# Antibody substitutions against intraflagellar transport protein 81 homolog

A helical glutamate stood out in the binding site on intraflagellar transport protein 81 homolog, meeting the starting antibody Fv through a salt bridge, hydrogen bonds and side-chain packing. All structures and binding changes described here came from computation, and none was checked by measurement.

Target sequence: MSEQIKFIIQELNKEPFNKKFNLISFDSLRTDNLLQIVNDVFTEVDPKMKTDVRAEDPEQMVLKNLNFLRVLKYKPPETMDLSDFRQGLVTGEKSVIYHILEWILRRVPELKKNEHIWHNFL

Starting Fv: VH: EVQLVESGGGLVKPGGSLRLSCAASGFTSGIYRMHWVRQAPGKGLEWVSSISRINGRTYYADSVKGRFTISRDNSGNSLFLQMNSLRVEDTAVYYCARPSWIFSFDKPPQIEFNWGQGTLVTVSS VL: QSVLTQTPSASGTPGQRVTISCSGSRSNIGSLDVYWFQQFPGAAPQLLIYRNNNRASGVPARFSGSKSDTSASLAISGLRSEDEAHYYCAADKDIGKRLVFGGGTKVTVL

This is the structural model for those sequences.
Amino acid sequence: MSEQIKFIIQELNKEPFNKKFNLISFDSLRTDNLLQIVNDVFTEVDPKMKTDVRAEDPEQMVLKNLNFLRVLKYKPPETMDLSDFRQGLVTGEKSVIYHILEWILRRVPELKKNEHIWHNFL
Amino acid sequence: EVQLVESGGGLVKPGGSLRLSCAASGFTSGIYRMHWVRQAPGKGLEWVSSISRINGRTYYADSVKGRFTISRDNSGNSLFLQMNSLRVEDTAVYYCARPSWIFSFDKPPQIEFNWGQGTLVTVSS
Amino acid sequence: QSVLTQTPSASGTPGQRVTISCSGSRSNIGSLDVYWFQQFPGAAPQLLIYRNNNRASGVPARFSGSKSDTSASLAISGLRSEDEAHYYCAADKDIGKRLVFGGGTKVTVL
């Protein structure tokens, strides 16, 4: 857990994200801030994903996020069923969001390089 | 299997009110929203209103804004349409409809689109 | 607000191909996904096509959808007598806040 959070903070503080998080400020983020961070990371992989999460229709946004993750070949934790994962993405559950962030942040250059493969499945 | 059953339709005079209900049965875990869609006798489909399952935000066709109110109970199993200041042109069969995205990580999302049988609203002097 | 315009009727004999058009604008068909619904007399509508060209579960392969620019089409190949119904297009973004319908096309099988 703490190694996961340290990795996420490190990557978010680097270019291109240039956030200024420490453990305290990251742990105190509200749901809408966390969901916007997810969108910021998605946007680095595909600029067409860019949006203001507070302005989005929530059903459309959940579907957009899930479909993007599917196209990128993301796999949710084996200990969590799909219904709980969807609910956690809706509510911004830290266990769900941190798993997504860690997974994608380890792979940003790889995913950008392979854009032509997954982009056609959107 | 999802079933949607509307009720509350009937005959009402112009200026009157009716409250429609839609009872949903058969659980689904899809991503969905609830709608009212109407069809005047011999005419096409007209979207009336929708409500978000997640945040309860409501949307209305211009023809019904200020007169109709969509709502749902906390469980999300019942949908309501309060219709006030009814006009003759509101005469229609009113359908409850539920588009649902069925998502999995293995294959592209599919949609189901469930409709009730409809309930007739007649506005006549 | 933009209205989706459908031809009011189309007809064919069994085995023929019938095409139904749905015309809109850049703000609807041009930027949104197209859906097609089938409605038999006295029944509620049923989803036929979603996201421009995907068949709903149980829909025969002889139904196909397409979209080009600001127009969409539903084609019925190998027309059968049971295809006689009204067909409605709609344009929307996924689970839609607003689901705007076209005026409908009656398909008659001669």

Antibody residues carry H: for the heavy chain or L: for the light chain, and target residues, such as that glutamate, Glu59, have no prefix. Numbering is sequential along each chain. Each candidate was one substitution made on the baseline, the best design up to that point, and was compared with it.

## H:p.Asn55Leu

H:Asn55 in CDR-H2 rested against Pro58, and this candidate replaced it with leucine. Predicted affinity decreased sharply. No reliable pose emerged, so new contacts could not be read. Leucine might seem a good partner for proline, but asparagine often supports tight turns, and the loop may have needed that small, polar residue.

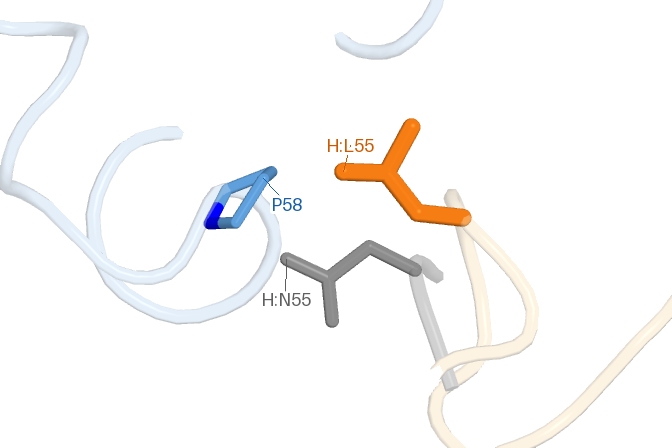
H:p.Asn55Leu beside Pro58, with the old side chain in gray, the new one in orange and the target in blue. Only one of the repeated predictions is pictured each time, with dashes for its possible hydrogen bonds; some don't hold up in repeat predictions, and the text doesn't count them.

## L:p.Asp94Asn

In CDR-L3, L:Asp94 lay against Leu63 before its carboxylate was exchanged for an amide. Predicted affinity was essentially unchanged, and the aspartate stayed. The asparagine made no lasting target contact, suggesting that neither the charge nor the touch on Leu63 contributed much.

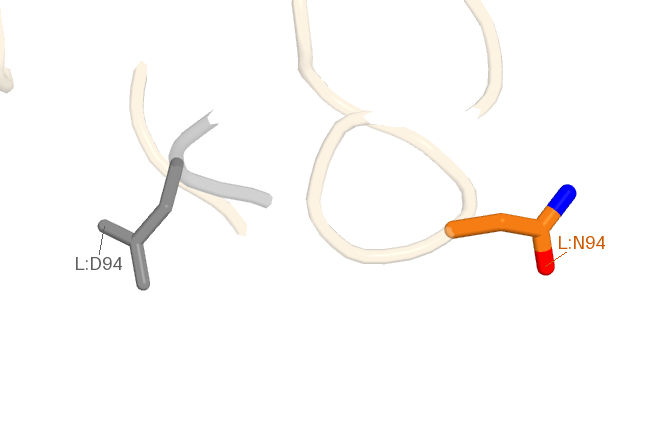
L:p.Asp94Asn, with the old binder laid onto the new pose and no target residue near enough to draw.

## H:p.Phe103Met

Methionine took the place of H:Phe103, a CDR-H3 residue packed against Leu66, Arg70 and Leu82. The calculation strongly disfavored it, and the binding geometry was left uncertain. Although both residues are hydrophobic, a flexible chain probably could not reproduce the broad, rigid face of the ring.

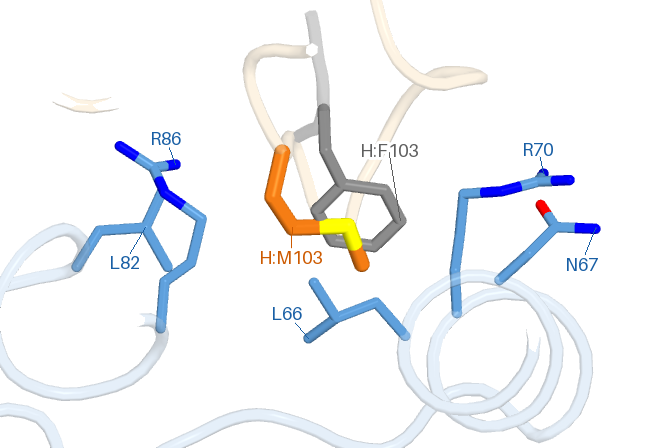
H:p.Phe103Met among Leu66, Asn67, Arg70, Leu82 and Arg86.

## H:p.Asn55Phe

This candidate put phenylalanine at H:Asn55, next to Pro58. A large decrease in predicted affinity followed, without a trustworthy pose. Aromatic rings can stack on proline, but the leucine and phenylalanine results together suggested that this part of the loop did not accommodate hydrophobic bulk.

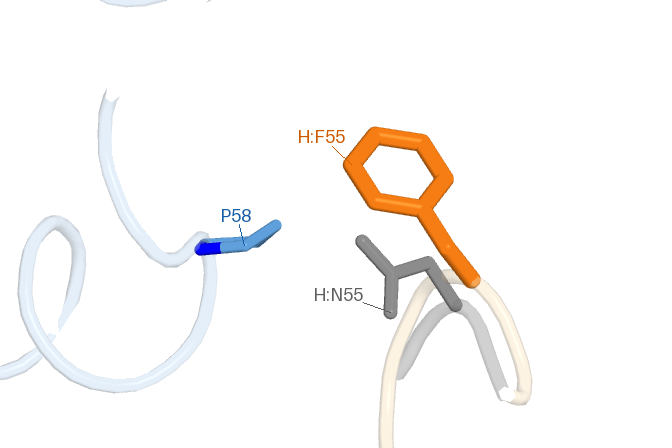
H:p.Asn55Phe beside Pro58.

## H:p.Ile54His

H:Ile54 in CDR-H2 packed against Pro58, Glu59 and Val90, while its backbone hydrogen-bonded to Glu59. Histidine here was heavily disfavored by the calculation. The complex could not be modelled with confidence, but a flat, polar ring was plausibly a poor match for the space a branched hydrocarbon had filled.

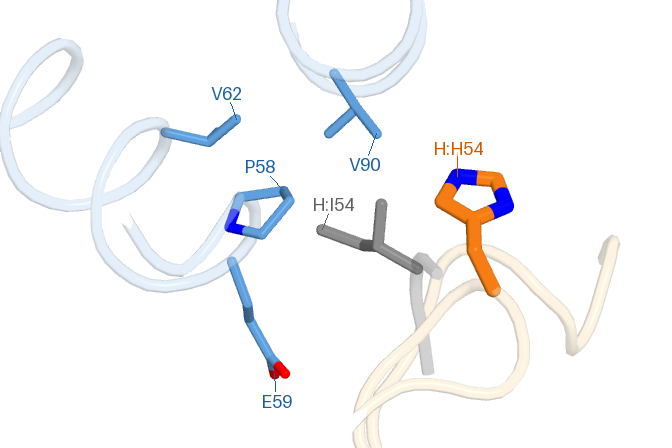
H:p.Ile54His with Pro58, Glu59, Val62 and Val90.

## H:p.Tyr59Lys

Lysine replaced H:Tyr59, a CDR-H2 residue that only grazed Asp57. Predicted affinity decreased steeply despite the acidic neighbor, and no dependable pose was found. So faint a contact did not explain the loss; the tyrosine may have supported the antibody's own loops.

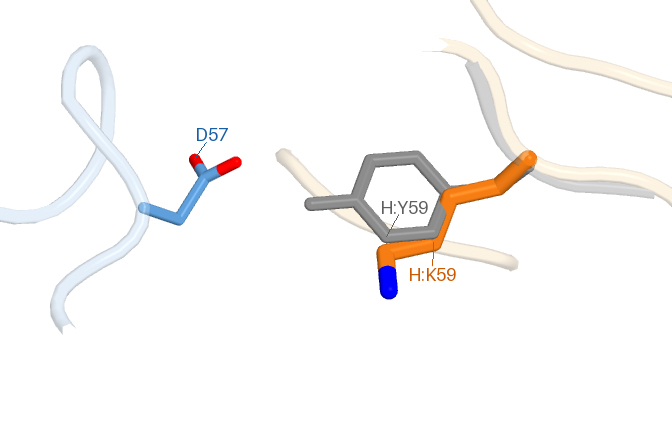
H:p.Tyr59Lys near Asp57, with the variant laid onto the earlier design's pose.

## H:p.Phe105Ile

H:Phe105 in CDR-H3 sat in a pocket formed by Leu69, Arg70, Tyr74, Pro76, Leu82 and Phe85. With isoleucine there, predicted affinity decreased greatly. The model settled on no convincing arrangement. A shorter, nonaromatic side chain probably left much of the pocket empty.

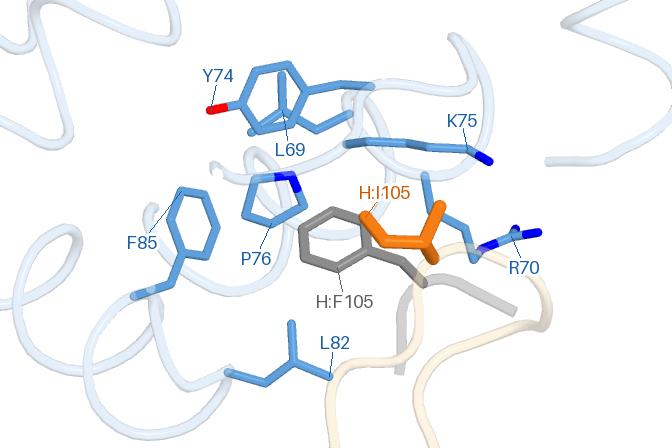
H:p.Phe105Ile among Leu69, Arg70, Tyr74, Pro76, Leu82 and Phe85.

## H:p.Ile54Val

Valine trimmed one carbon from H:Ile54, which touched Pro58, Glu59 and Val90. Even this modest substitution was strongly disfavored by the calculation and gave no reliable pose. Hydrophobicity alone was apparently insufficient, and isoleucine's exact reach and shape seemed to matter.

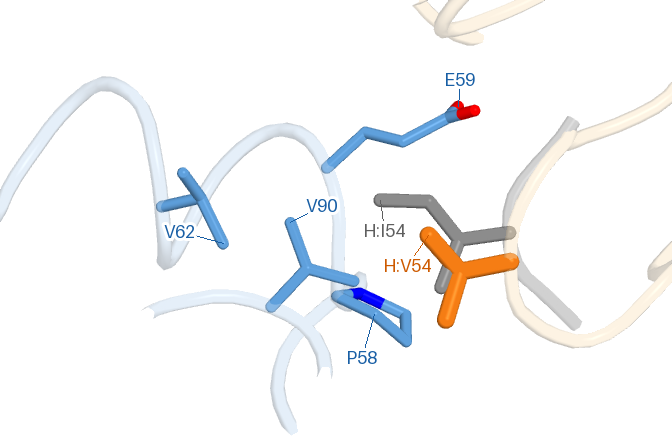
H:p.Ile54Val with Pro58, Glu59, Val62 and Val90.

## H:p.Ser29Asp

H:Ser29 in CDR-H1, which hydrogen-bonded to Arg86 through its backbone, became aspartate. Predicted affinity increased, and this candidate became the baseline. H:Asp29 formed a salt bridge with Arg86 and a hydrogen bond with Ser83. The gain likely came from placing a carboxylate where both a positive charge and a hydroxyl could meet it.

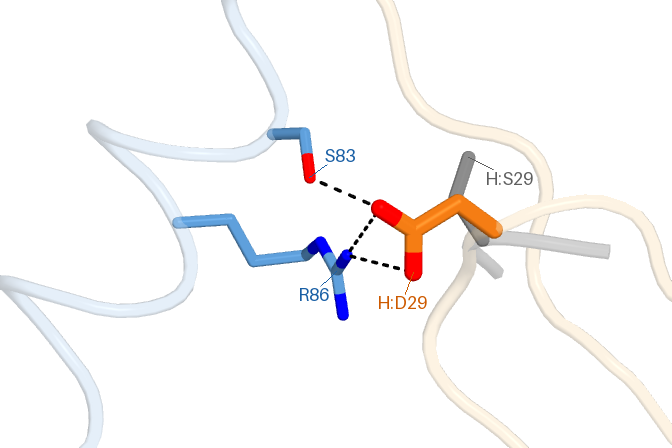
H:p.Ser29Asp beside Ser83 and Arg86.

## H:p.Phe105Trp

On the baseline carrying H:Asp29, tryptophan replaced H:Phe105 in the pocket lined by Leu69, Arg70, Tyr74, Pro76, Leu82 and Phe85. The calculation favored it, and it was carried forward with the aspartate. H:Trp105 touched the same residues, so the larger indole probably filled the pocket more completely. That reading also fitted the loss with the smaller isoleucine.

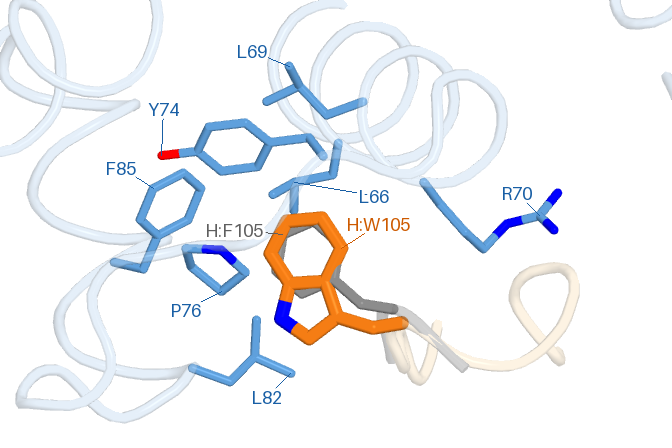
H:p.Phe105Trp among Leu66, Leu69, Arg70, Tyr74, Pro76, Leu82 and Phe85.

## L:p.Leu99Phe

L:Leu99 in CDR-L3 had no persistent target contact and was changed to phenylalanine. Predicted affinity held level, so the baseline stood. The ring made no stable contact either, and the added bulk presumably had nothing on the target to act on.

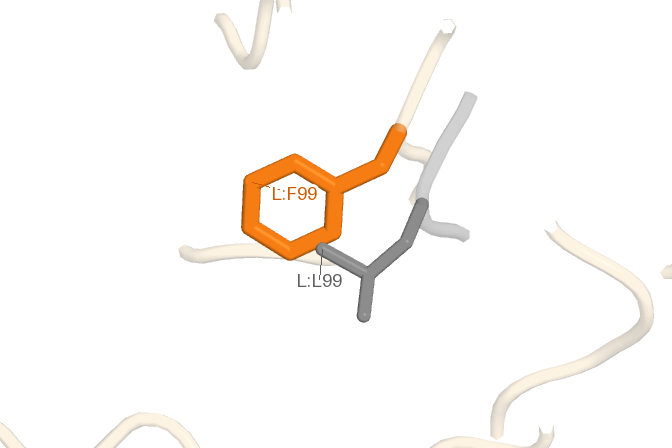
L:p.Leu99Phe, with no target residue near enough to draw.

## H:p.Arg53Gln

Glutamine removed the charge of H:Arg53, a CDR-H2 residue whose backbone hydrogen-bonded to Glu59. The calculation showed no real preference, and arginine was retained. H:Gln53 kept the same bond, which probably explained the tolerance: a main-chain interaction can survive a change of side chain.

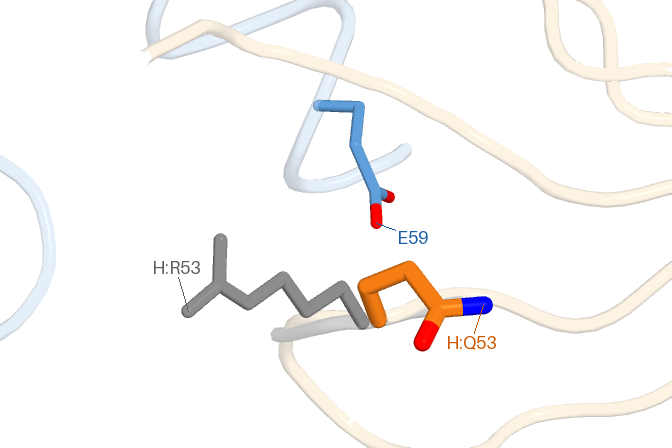
H:p.Arg53Gln beside Glu59.

## H:p.Ile54His with H:Asp29 and H:Trp105

Histidine was now placed at H:Ile54 in the updated baseline, where isoleucine still packed on Pro58, Glu59 and Val90 and bonded to Glu59 through its backbone. Predicted affinity decreased markedly.

This time the contacts could be read. H:His54 kept Pro58 and Val90 but lost both interactions with Glu59. H:Arg33 also lost its salt bridge to Glu59, and H:Ile31 lost Leu63, although H:Trp105 picked up Leu66. A misfit at one position appeared to disturb the wider network around the glutamate.

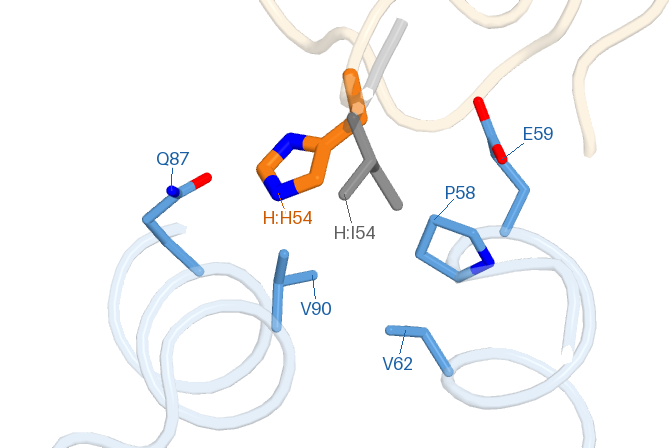
H:p.Ile54His with Pro58, Glu59, Val62, Gln87 and Val90.

## L:p.Ile95Val

In the baseline, L:Ile95 of CDR-L3 lay against Glu59 and Leu63. Shortening it to valine left predicted affinity about the same, and the substitution was not adopted. L:Val95 touched Gln60 instead, suggesting that this loop could trade one contact for another at little cost.

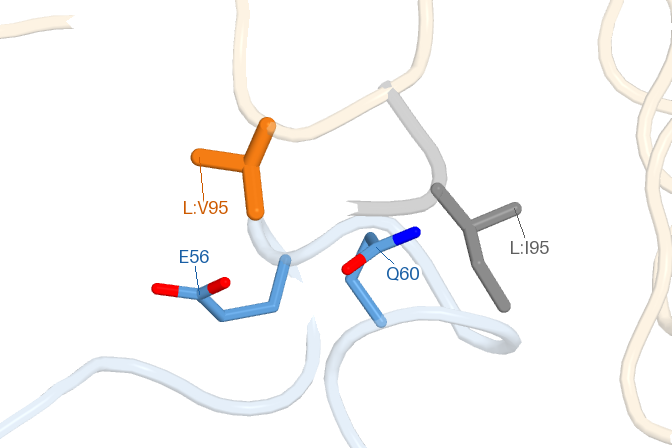
L:p.Ile95Val near Glu56 and Gln60, with the old binder laid onto the new pose.

## H:p.Ser104Ala

H:Ser104 in CDR-H3, which only brushed Arg70 and Leu82, lost its hydroxyl in this candidate. Alanine was neither favored nor disfavored by the calculation, so serine remained. It brushed the same residues, while L:Lys93 gained packing on Gln60. The hydroxyl seemed dispensable, even between two important aromatic residues.

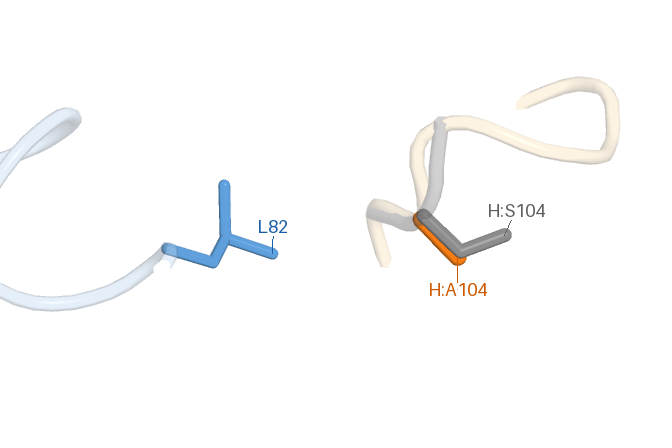
H:p.Ser104Ala beside Leu82.

## H:p.Ile54Gln

Glutamine was substituted for H:Ile54, with its packing on Pro58, Glu59 and Val90 and its backbone bond to Glu59. Predicted affinity decreased, though less severely than with histidine, and the baseline was kept. H:Gln54 retained Pro58 and Val90 but lost Glu59, while H:Trp105 gained Leu66. Like histidine and valine, glutamine probably lacked the shape needed to seat the loop properly.

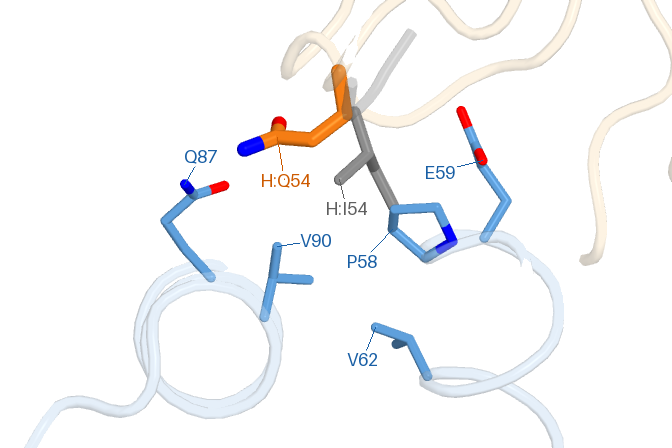
H:p.Ile54Gln with Pro58, Glu59, Val62, Gln87 and Val90.

## The best design

The best design combined H:p.Ser29Asp and H:p.Phe105Trp. Its predicted affinity was far higher than that of the starting Fv, and its interface was modelled with confidence.

Final Fv: VH: EVQLVESGGGLVKPGGSLRLSCAASGFTDGIYRMHWVRQAPGKGLEWVSSISRINGRTYYADSVKGRFTISRDNSGNSLFLQMNSLRVEDTAVYYCARPSWIFSWDKPPQIEFNWGQGTLVTVSS VL: QSVLTQTPSASGTPGQRVTISCSGSRSNIGSLDVYWFQQFPGAAPQLLIYRNNNRASGVPARFSGSKSDTSASLAISGLRSEDEAHYYCAADKDIGKRLVFGGGTKVTVL

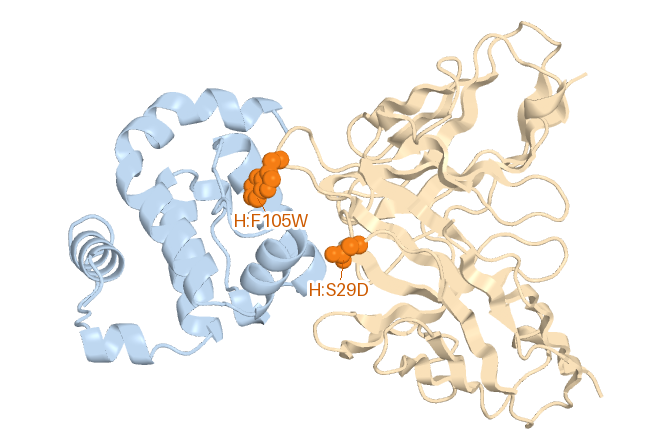
The whole final complex, with the target in pale blue, the binder in pale orange and the side chains that differ from the start as orange spheres.

## What the predictions favored at this target

The heavy chain carried most of the modelled interface. In CDR-H3, the predictions favored a large aromatic residue, tryptophan over phenylalanine, at position 105 in the pocket around Leu69, Tyr74 and Phe85. They also favored keeping the ring of H:Phe103 against Leu66, Arg70 and Leu82. In CDR-H1, they favored the carboxylate of H:Asp29 facing Ser83 and Arg86.

Around Glu59, H:Ile54 was preferred to every replacement tried. H:Arg33 supplied salt bridges to Asp57 and Glu59, H:Ser52 hydrogen-bonded to Glu59, and H:Ile31 and H:Trp101 covered Leu63, although these positions were never varied. H:Arg53, H:Ser104 and the tested CDR-L3 positions tolerated substitution without predicted gain.

The changes to avoid, by these predictions, were nonaromatic replacements at heavy-chain positions 103 and 105, shorter or polar side chains at H:Ile54, hydrophobic bulk at H:Asn55 and lysine at H:Tyr59.